Q: The target is a laminin EGF-like domain-containing protein from Bilateria: MLRLLVACSCHPVGALGKMCNQTTGQCPCKDGVTGLTCNRCAKGYQQSKSPIAPCISKAMFRVGEPKKNS

The starting binder is an antibody Fv: VH: DVKLQESGGGLVQPGGSLKLSCAASGFTFSEYDFSWVRQTPEKRLEWVAYINKDGDIIYYPDTVKGRFTISRDNAKNTLYLQMNSLKEDTAMYYCARELDFLSPEDNTEVWGAGTTVTVSS VL: DIQMTQSPSSLSASLGGKVTITCKASQDIILSLAWYQHKPGKGPRLLIHYASTLEPGIPSRFSGSGSGRDYSFSISNLEPEDIATYYCLQEGLPDTFGGGTKLEIK

Here is the predicted structure of the unmutated complex.
């Protein structure tokens, strides 16, 4: 069992797993998710309240608009 | 203690205007999305406005689009709803802090107790 | 826009009993559905989000299930404080509420 030198606090919904980079503490984030612990949406993304895809592109909220505006 | 309090409701004539305020306390206002929701006299709940934390996504249903404007002042921890050209808009108006799904310690939805708007001729 | 059809519009049930409320969406909403309790003089209260996820502090006698277009909400072991109006909400932009179900305890 790998012993972690940095305590990982990866977000249970936002991160892909529980293991983080041992040097930086960075957790692997789901698409559109950011933060050291994957606890917020990246710029250009909006929360979706889905545990599978917790952040989705803000362009998805432009349904019904002309595509050249997206 | 997390709290939202609406104010600014009242009696207004058709075609009139009213600005609602929602004062927030007990949490970091700038980190949350907000909505205005109303309950009609028929006891139906209707969403009427949404603004995200960055202020760059704002949505209205067709029933109020062009007449209502949601805004936020992060420095004052206050959400606003400007309502113009009032007509069939009589309702109890609630402000709501949207669920923050990525922050389970703060992953609760918060509502105010509401403020009444009555549009009568 | 998505249409939400909530049934029934009213219910009467006995203390300790179980009730079930349904919501049907006009299209697949992929579990993006919440359940709210609303009592007079208070703001609505979120009970369940993402179809089946119970909010912190909500008793386990509340439950939700469903997929696609068809969703159900149940209260078991009914208590007097459960007298309220219940609403489903499709969470999206725009959010769409169901018509509500008034629950009375006989």
């Amino acid at each position: 069992m790998l012993r972690l030198l940095v305590a990982c606090s990866c977000h249970p919904v936002g991160a892909l797993g529980k293991m983080c980079n041992q040097t930086t503490g960075q957790c692997p984030c789901k698409d559109g998710v950011t933060g050291l612990t994957c606890n917020r949406c990246a710029k250009g993304y909006q929360q979706s309240k889905s545990p599978i895809a917790p952040c989705i592109s803000k362009a998805m909220f432009r349904v019904g608009e002309p595509k050249k505006n997206s | 203690d997390v709290k939202l309090q609406e104010s600014g409701g009242g009696l207004v004539q058709p075609g009139g205007s009213l600005k609602l305020s929602c004062a927030a306390s007990g949490f970091t206002f700038s980190e949350y999305d907000f909505s205005w929701v109303r309950q009609t006299p028929e006891k139906r709940l209707e969403w009427v406005a949404y603004i995200n934390k960055d202020g760059d996504i704002i949505y209205y249903p067709d029933t109020v689009k062009g007449r209502f404007t949601i805004s936020r002042d992060n420095a004052k921890n206050t959400l606003y709803l400007q309502m113009n050209s009032l007509k069939e808009d009589t309702a109890m108006y609630y402000c709501a802090r949207e669920l923050d799904f990525l922050s389970p310690e703060d992953n609760t939805e918060v509502w105010g107790a509401g403020t009444t708007v009555t549009v009568s001729s | 826009d998505i249409q939400m059809t909530q049934s029934p519009s009213s219910l009467s049930a006995s203390l300790g009993g179980k009730v079930t409320i349904t919501c049907k969406a006009s299209q697949d909403i992929i579990l993006s559905l919440a359940w709210y309790q609303h009592k007079p003089g208070k703001g609505p209260r979120l009970l369940i989000h993402y179809a089946s996820t119970l909010e912190p502090g909500i008793p386990s006698r509340f439950s939700g299930s469903g997929s696609g277009r068809d969703y159900s909400f149940s209260i078991s072991n009914l208590e007097p404080e459960d007298i309220a109006t219940y609403y489903c909400l499709q969470e999206g932009l725009p959010d769409t509420f169901g018509g509500g179900t008034k629950l009375e305890i006989k």

Where do they meet?

A: The structures and binding changes here are all computed predictions, not observations. Binder residues carry HC (heavy chain) or LC (light chain), with sequential numbering along each; unprefixed residues are the target's.

HC Phe101 and HC Leu102 lie against target loops around Val13, Asn39 and Pro51. HC Asp33, HC Tyr50 and HC Asn52 hydrogen-bond to Gln46 on a strand. Acidic binder residues pair with Lys49 and Lys58, while HC Ile57 and LC Leu93 meet Phe61 on a helix.

Q: What would you anticipate from HC L99P with LC L93P?

A: Essentially no change in predicted binding, so the start remains the running best. Proline lacks an amide hydrogen, and HC Pro99 loses leucine's backbone hydrogen bond to Gln47, along with its packing against Lys49. LC Pro93 lets go of Phe61. The contacts don't explain why these losses cost so little.

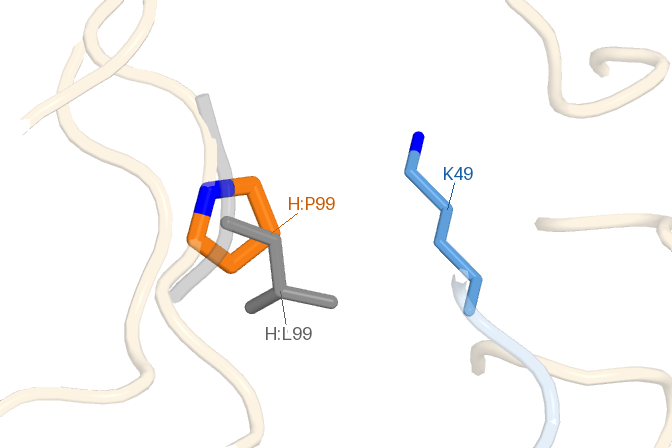
HC L99P beside target Lys49, with the old side chain gray, the new one orange and target residues blue. These views use one predicted model apiece and draw its polar contacts as dashes; the description keeps to bonds found in a majority of the models.

Q: Judge HC I57Y with HC F101A: does binding drop?

A: Yes, it is predicted to drop. Alanine removes the ring that covers Val13 and Lys49 through Pro51, while tyrosine adds bulk near Gln46, Lys58 and Phe61. Either could matter, and the candidate has no reliable pose to inspect.

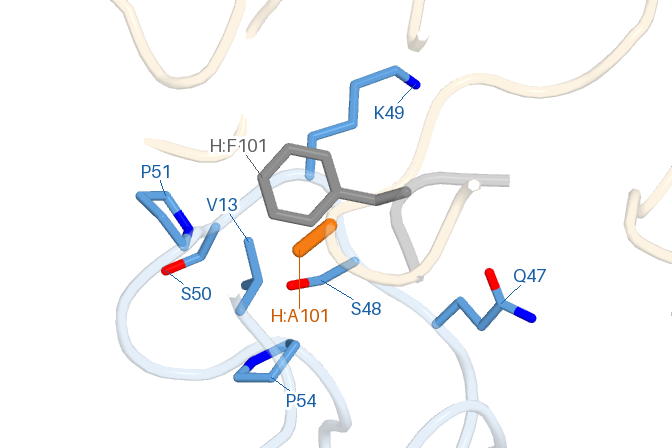
HC F101A among target Val13, Lys49, Ser50 and Pro51.

Q: How does HC F101L with HC L102H look?

A: Poor; modelled binding deteriorates, and the binder's placement is uncertain. HC Leu102 nestles among His11, Val13, Asn39, Arg40 and Pro54, where a polar ring may fit badly, though its effect isn't isolated.

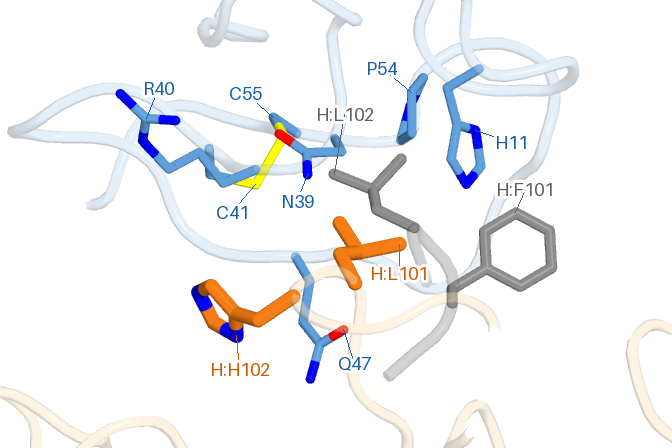
HC F101L and HC L102H laid onto the earlier pose, near target His11, Asn39, Arg40 and Pro54.

Q: What is expected of HC P104D with LC E91Y, relative to the running best?

A: Likely improved binding, and both substitutions carry forward. LC Tyr91 trades glutamate's salt bridge with Lys49 for a hydrogen bond to that residue's backbone, and still packs against it. An aromatic ring can suit lysine's long side chain. HC Asp104 only grazes His11, as proline does, plus Thr37 and Asn39. Neither earns the credit alone.

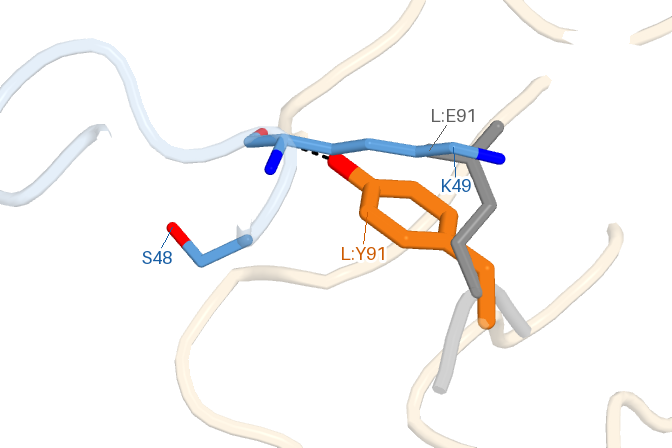
LC E91Y beside target Ser48 and Lys49.

Q: If you tried HC D33H with HC N52T, what would you anticipate?

A: A large predicted decline, with no dependable pose. Both original residues hydrogen-bond to Gln46, and HC Asp33 also to Gln47. Such bonds depend on reach and direction, which histidine and threonine may not reproduce.

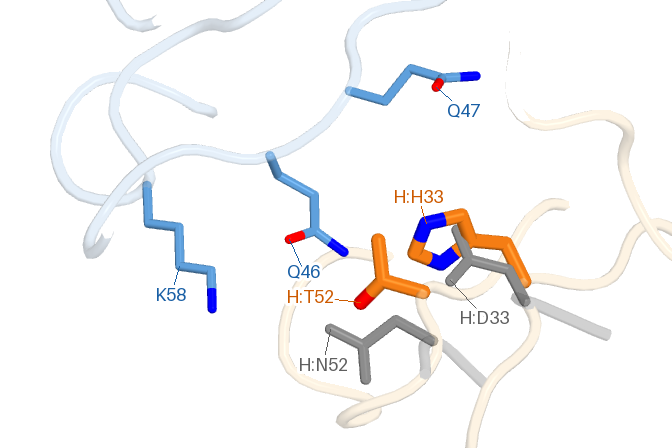
HC D33H and HC N52T near target Gln46, Gln47 and Lys58.

Q: Does binding drop with HC D56N and HC D104A?

A: Yes, the prediction falls sharply. Both remove a negative charge, and HC Asp56 forms a salt bridge with Lys58. Losing that pairing is a plausible cause, but the new geometry is unresolved and the alanine may contribute.

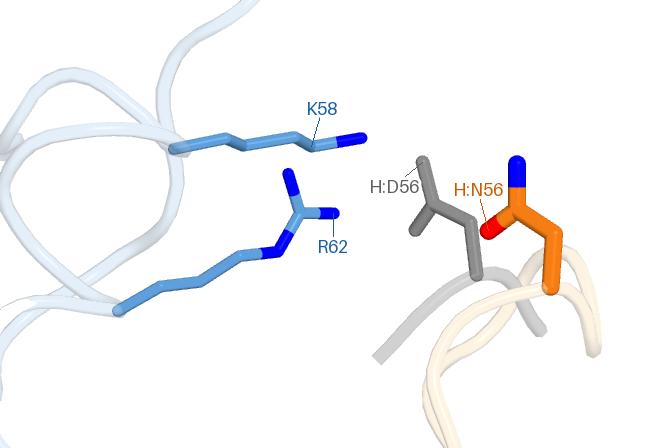
HC D56N laid onto the earlier pose, near target Lys58 and Arg62.

Q: How does HC I57F with HC F101L look?

A: Promising: computed binding improves, making this the running best. HC Phe57 offers a broader surface to isoleucine's partners, Gln46, Lys58 and Phe61. HC Leu101 keeps the packing along Lys49 through Pro51, while its backbone hydrogen bond switches from Gln47 to His11. The combined fit apparently outweighs losing the salt bridge between HC Asp54 and Lys58.

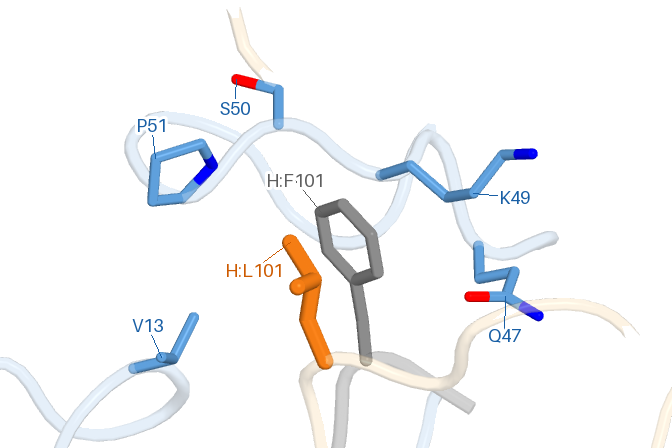
HC F101L among target Val13, Gln47, Lys49, Ser50 and Pro51.

Q: Give the expected outcome of HC L99S with LC Q90T.

A: Likely impaired relative to the running best. HC Ser99 loses the backbone hydrogen bond to Gln47, and HC Ser103 loses its own to His11. LC position 90 has no lasting target contact either way, so any effect there is probably indirect.

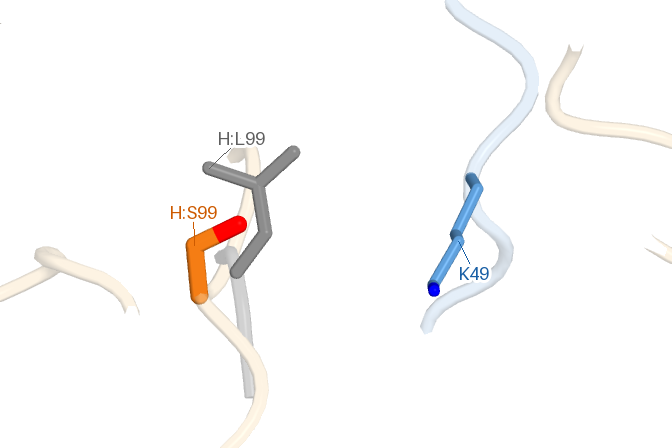
HC L99S beside target Lys49.

Q: What would you anticipate from HC D56Y with HC F57L?

A: A steep decline in modelled binding. HC Tyr56 gives up the Lys58 salt bridge, HC Leu57 loses Gln46 and Lys58, and both rest against Phe61. The binder shifts, and HC Asp33 loses its bonds to Gln46 and Gln47. Packing around Phe61 seemingly cannot make up for all this.

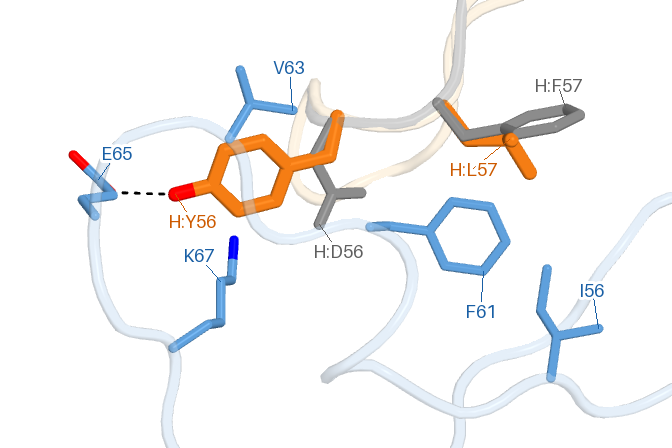
HC F57L and HC D56Y near target Ile56, Phe61 and Val63, with the old binder laid onto the new pose.

Q: Judge HC L102K with LC L93Y: does binding drop?

A: Yes, it is predicted to drop heavily, and no trustworthy pose emerges. Lysine would put a charge where HC Leu102 packs beside Arg40, which could repel it. Tyrosine might also crowd Phe61.

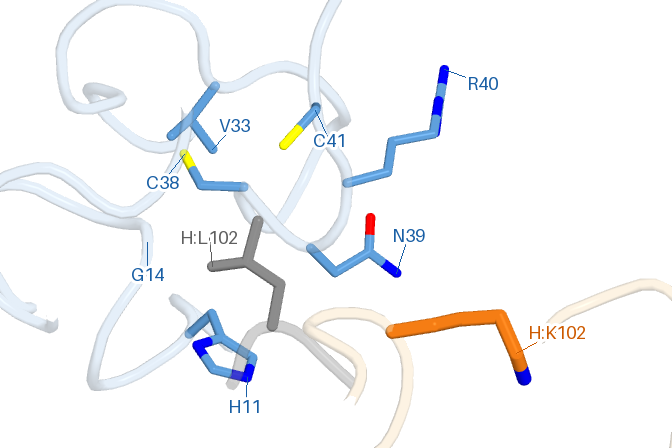
HC L102K laid onto the earlier pose, near target His11, Val33, Asn39 and Arg40.

Q: How does HC Y59F with LC L93P look?

A: Promising: predicted binding improves, and both are kept. Without tyrosine's hydroxyl, HC Phe59 packs against Arg62 as well as Phe61. The pose shifts, LC Pro93 retains leucine's contact with Phe61 this time, and HC Glu98 gains packing against Lys49. The same proline appears in an earlier neutral pair, so its value may depend on its surroundings.

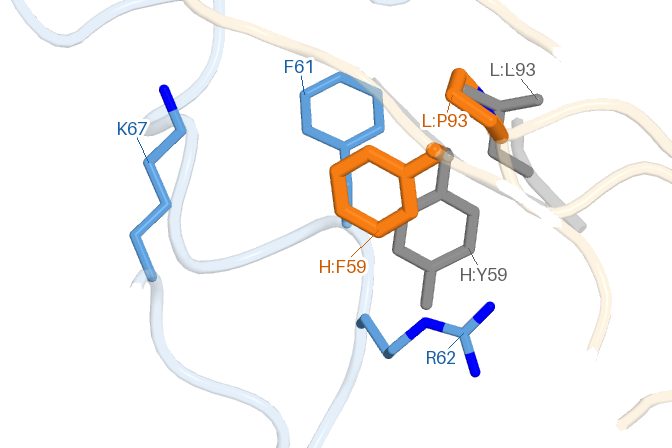
HC Y59F and LC L93P near target Phe61, Arg62 and Lys67.

Q: What is expected of HC F57N with HC D100Y?

A: Likely comparable to the running best, which stays. HC Asn57 replaces packing against Gln46 and Lys58 with hydrogen bonds to Gln46, Arg62 and the Lys58 backbone, and still touches Phe61. HC Tyr100 settles against Gln47, but HC Asp33 loses its bonds to both glutamines. Gains and losses appear to cancel.

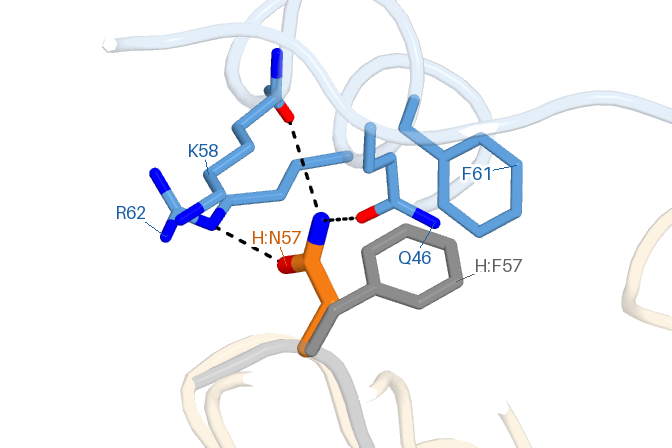
HC F57N near target Gln46, Lys58, Phe61 and Arg62, with the old binder laid onto the new pose.

Q: If you tried HC L101R with LC Y50S, what would you anticipate?

A: A large computed decline. HC Arg101 reaches the Lys49 backbone but loses leucine's contacts with His11 and Ser50. LC Ser50 merely brushes Pro51, whereas tyrosine covers the target from Ser50 through Ile52. The binder moves, and LC Tyr91 loses its hydrogen bond. Uncovering this loop is a plausible cost.

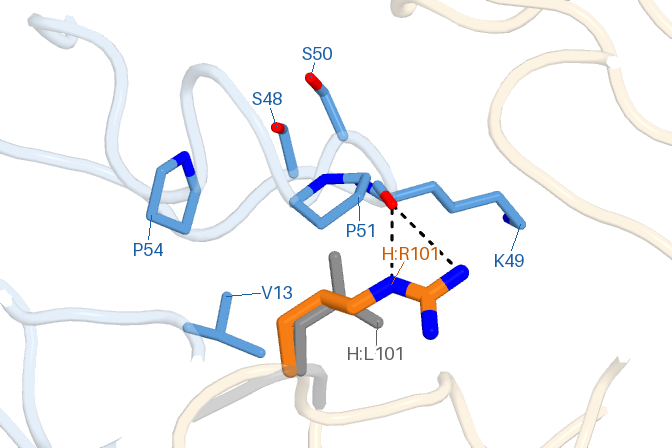
HC L101R among target Val13, Lys49, Ser50 and Pro51.

Q: Does binding drop with HC F59A and LC Y91K?

A: Yes, the prediction drops steeply. HC Ala59 no longer reaches Phe61 or Arg62. LC Lys91 still touches Lys49 but loses the bond to its backbone and brings like charges together. In the shifted pose, HC Leu101 also leaves Ser50 and Pro51.

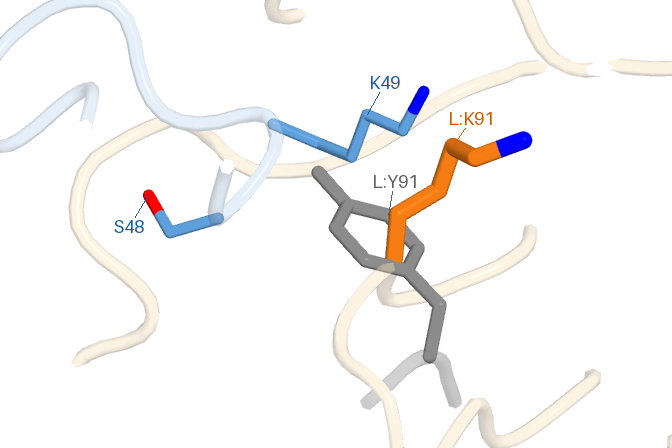
LC Y91K beside target Ser48 and Lys49.

Q: How does HC L101F with LC E55Q look?

A: Very poor; modelled binding deteriorates greatly. The restored phenylalanine keeps Lys49 but loses Ser50, Pro51 and the backbone bond to His11. LC position 55 makes no steady contact before or after, which suggests the ring fits badly here, although an indirect effect of the glutamine remains possible.

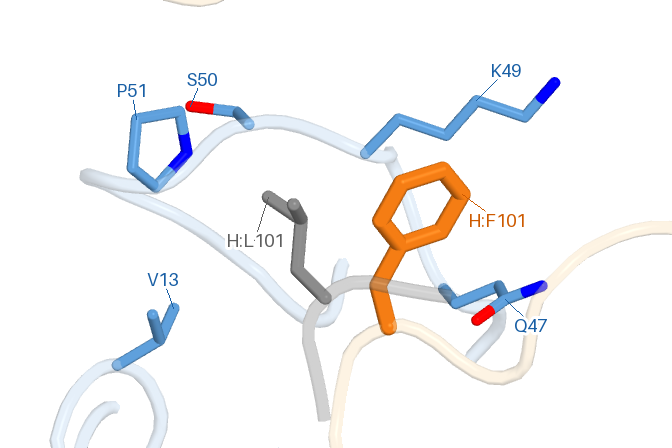
HC L101F among target Val13, Gln47, Lys49, Ser50 and Pro51.

Q: Give the expected outcome of HC L102N with LC P94W.

A: Likely much impaired relative to the running best, with no credible pose. Asparagine is near leucine's size but polar, so it may pack poorly against Val13 and Pro54. Tryptophan also adds bulk where LC Pro94 only skims Phe61, and could reshape that binder loop.

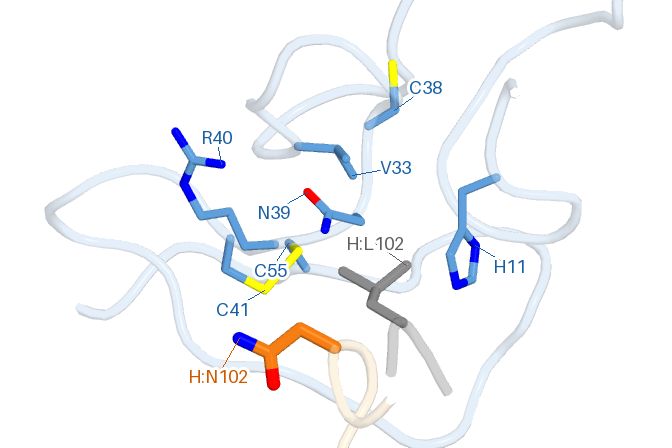
HC L102N near target His11, Val33, Asn39 and Arg40.

Q: Which design comes out best overall?

A: The one carrying HC I57F, HC Y59F, HC F101L, HC P104D, LC E91Y and LC L93P. It has a confidently modelled interface and is predicted to bind far better than the start: VH: DVKLQESGGGLVQPGGSLKLSCAASGFTFSEYDFSWVRQTPEKRLEWVAYINKDGDFIFYPDTVKGRFTISRDNAKNTLYLQMNSLKEDTAMYYCARELDLLSDEDNTEVWGAGTTVTVSS VL: DIQMTQSPSSLSASLGGKVTITCKASQDIILSLAWYQHKPGKGPRLLIHYASTLEPGIPSRFSGSGSGRDYSFSISNLEPEDIATYYCLQYGPPDTFGGGTKLEIK

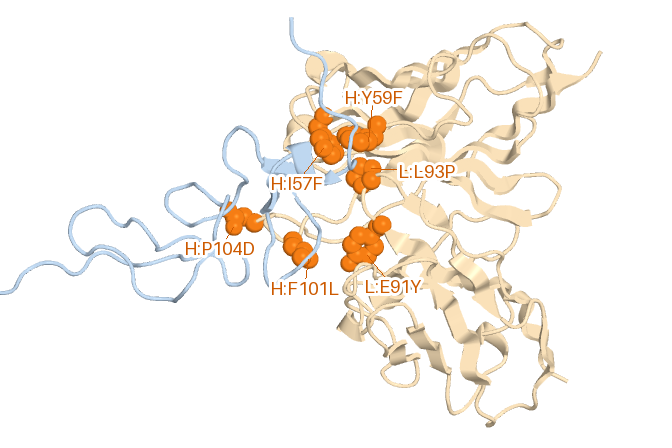
The final complex, with the target pale blue, the binder pale orange and side chains that differ from the start as orange spheres.

Q: What does this target want from a binder?

A: Because substitutions come in pairs, single-position preferences are inferences. Against the target's loops, the predictions favor leucines at HC 101 and HC 102, whose backbones both bond to His11, and tyrosines at LC 50 and LC 91 to cover Lys49 through Ile52. Around Phe61, they favor phenylalanines at HC 57 and HC 59 alongside LC Pro93, though a hydrogen-bonding asparagine at HC 57 is tolerated in one pairing.

They also favor keeping the polar anchors: HC Asp33, HC Tyr50 and HC Asn52 at Gln46, the HC Leu99 backbone at Gln47, HC Asp104 at Asn39, and the salt bridges from HC Asp56 to Lys58 and HC Glu98 to Lys49. They argue against polar or charged replacements at HC 102, positive charges beside Lys49, removing the acid at HC 56, and shrinking HC 59, HC 101 or LC 50 to very small side chains.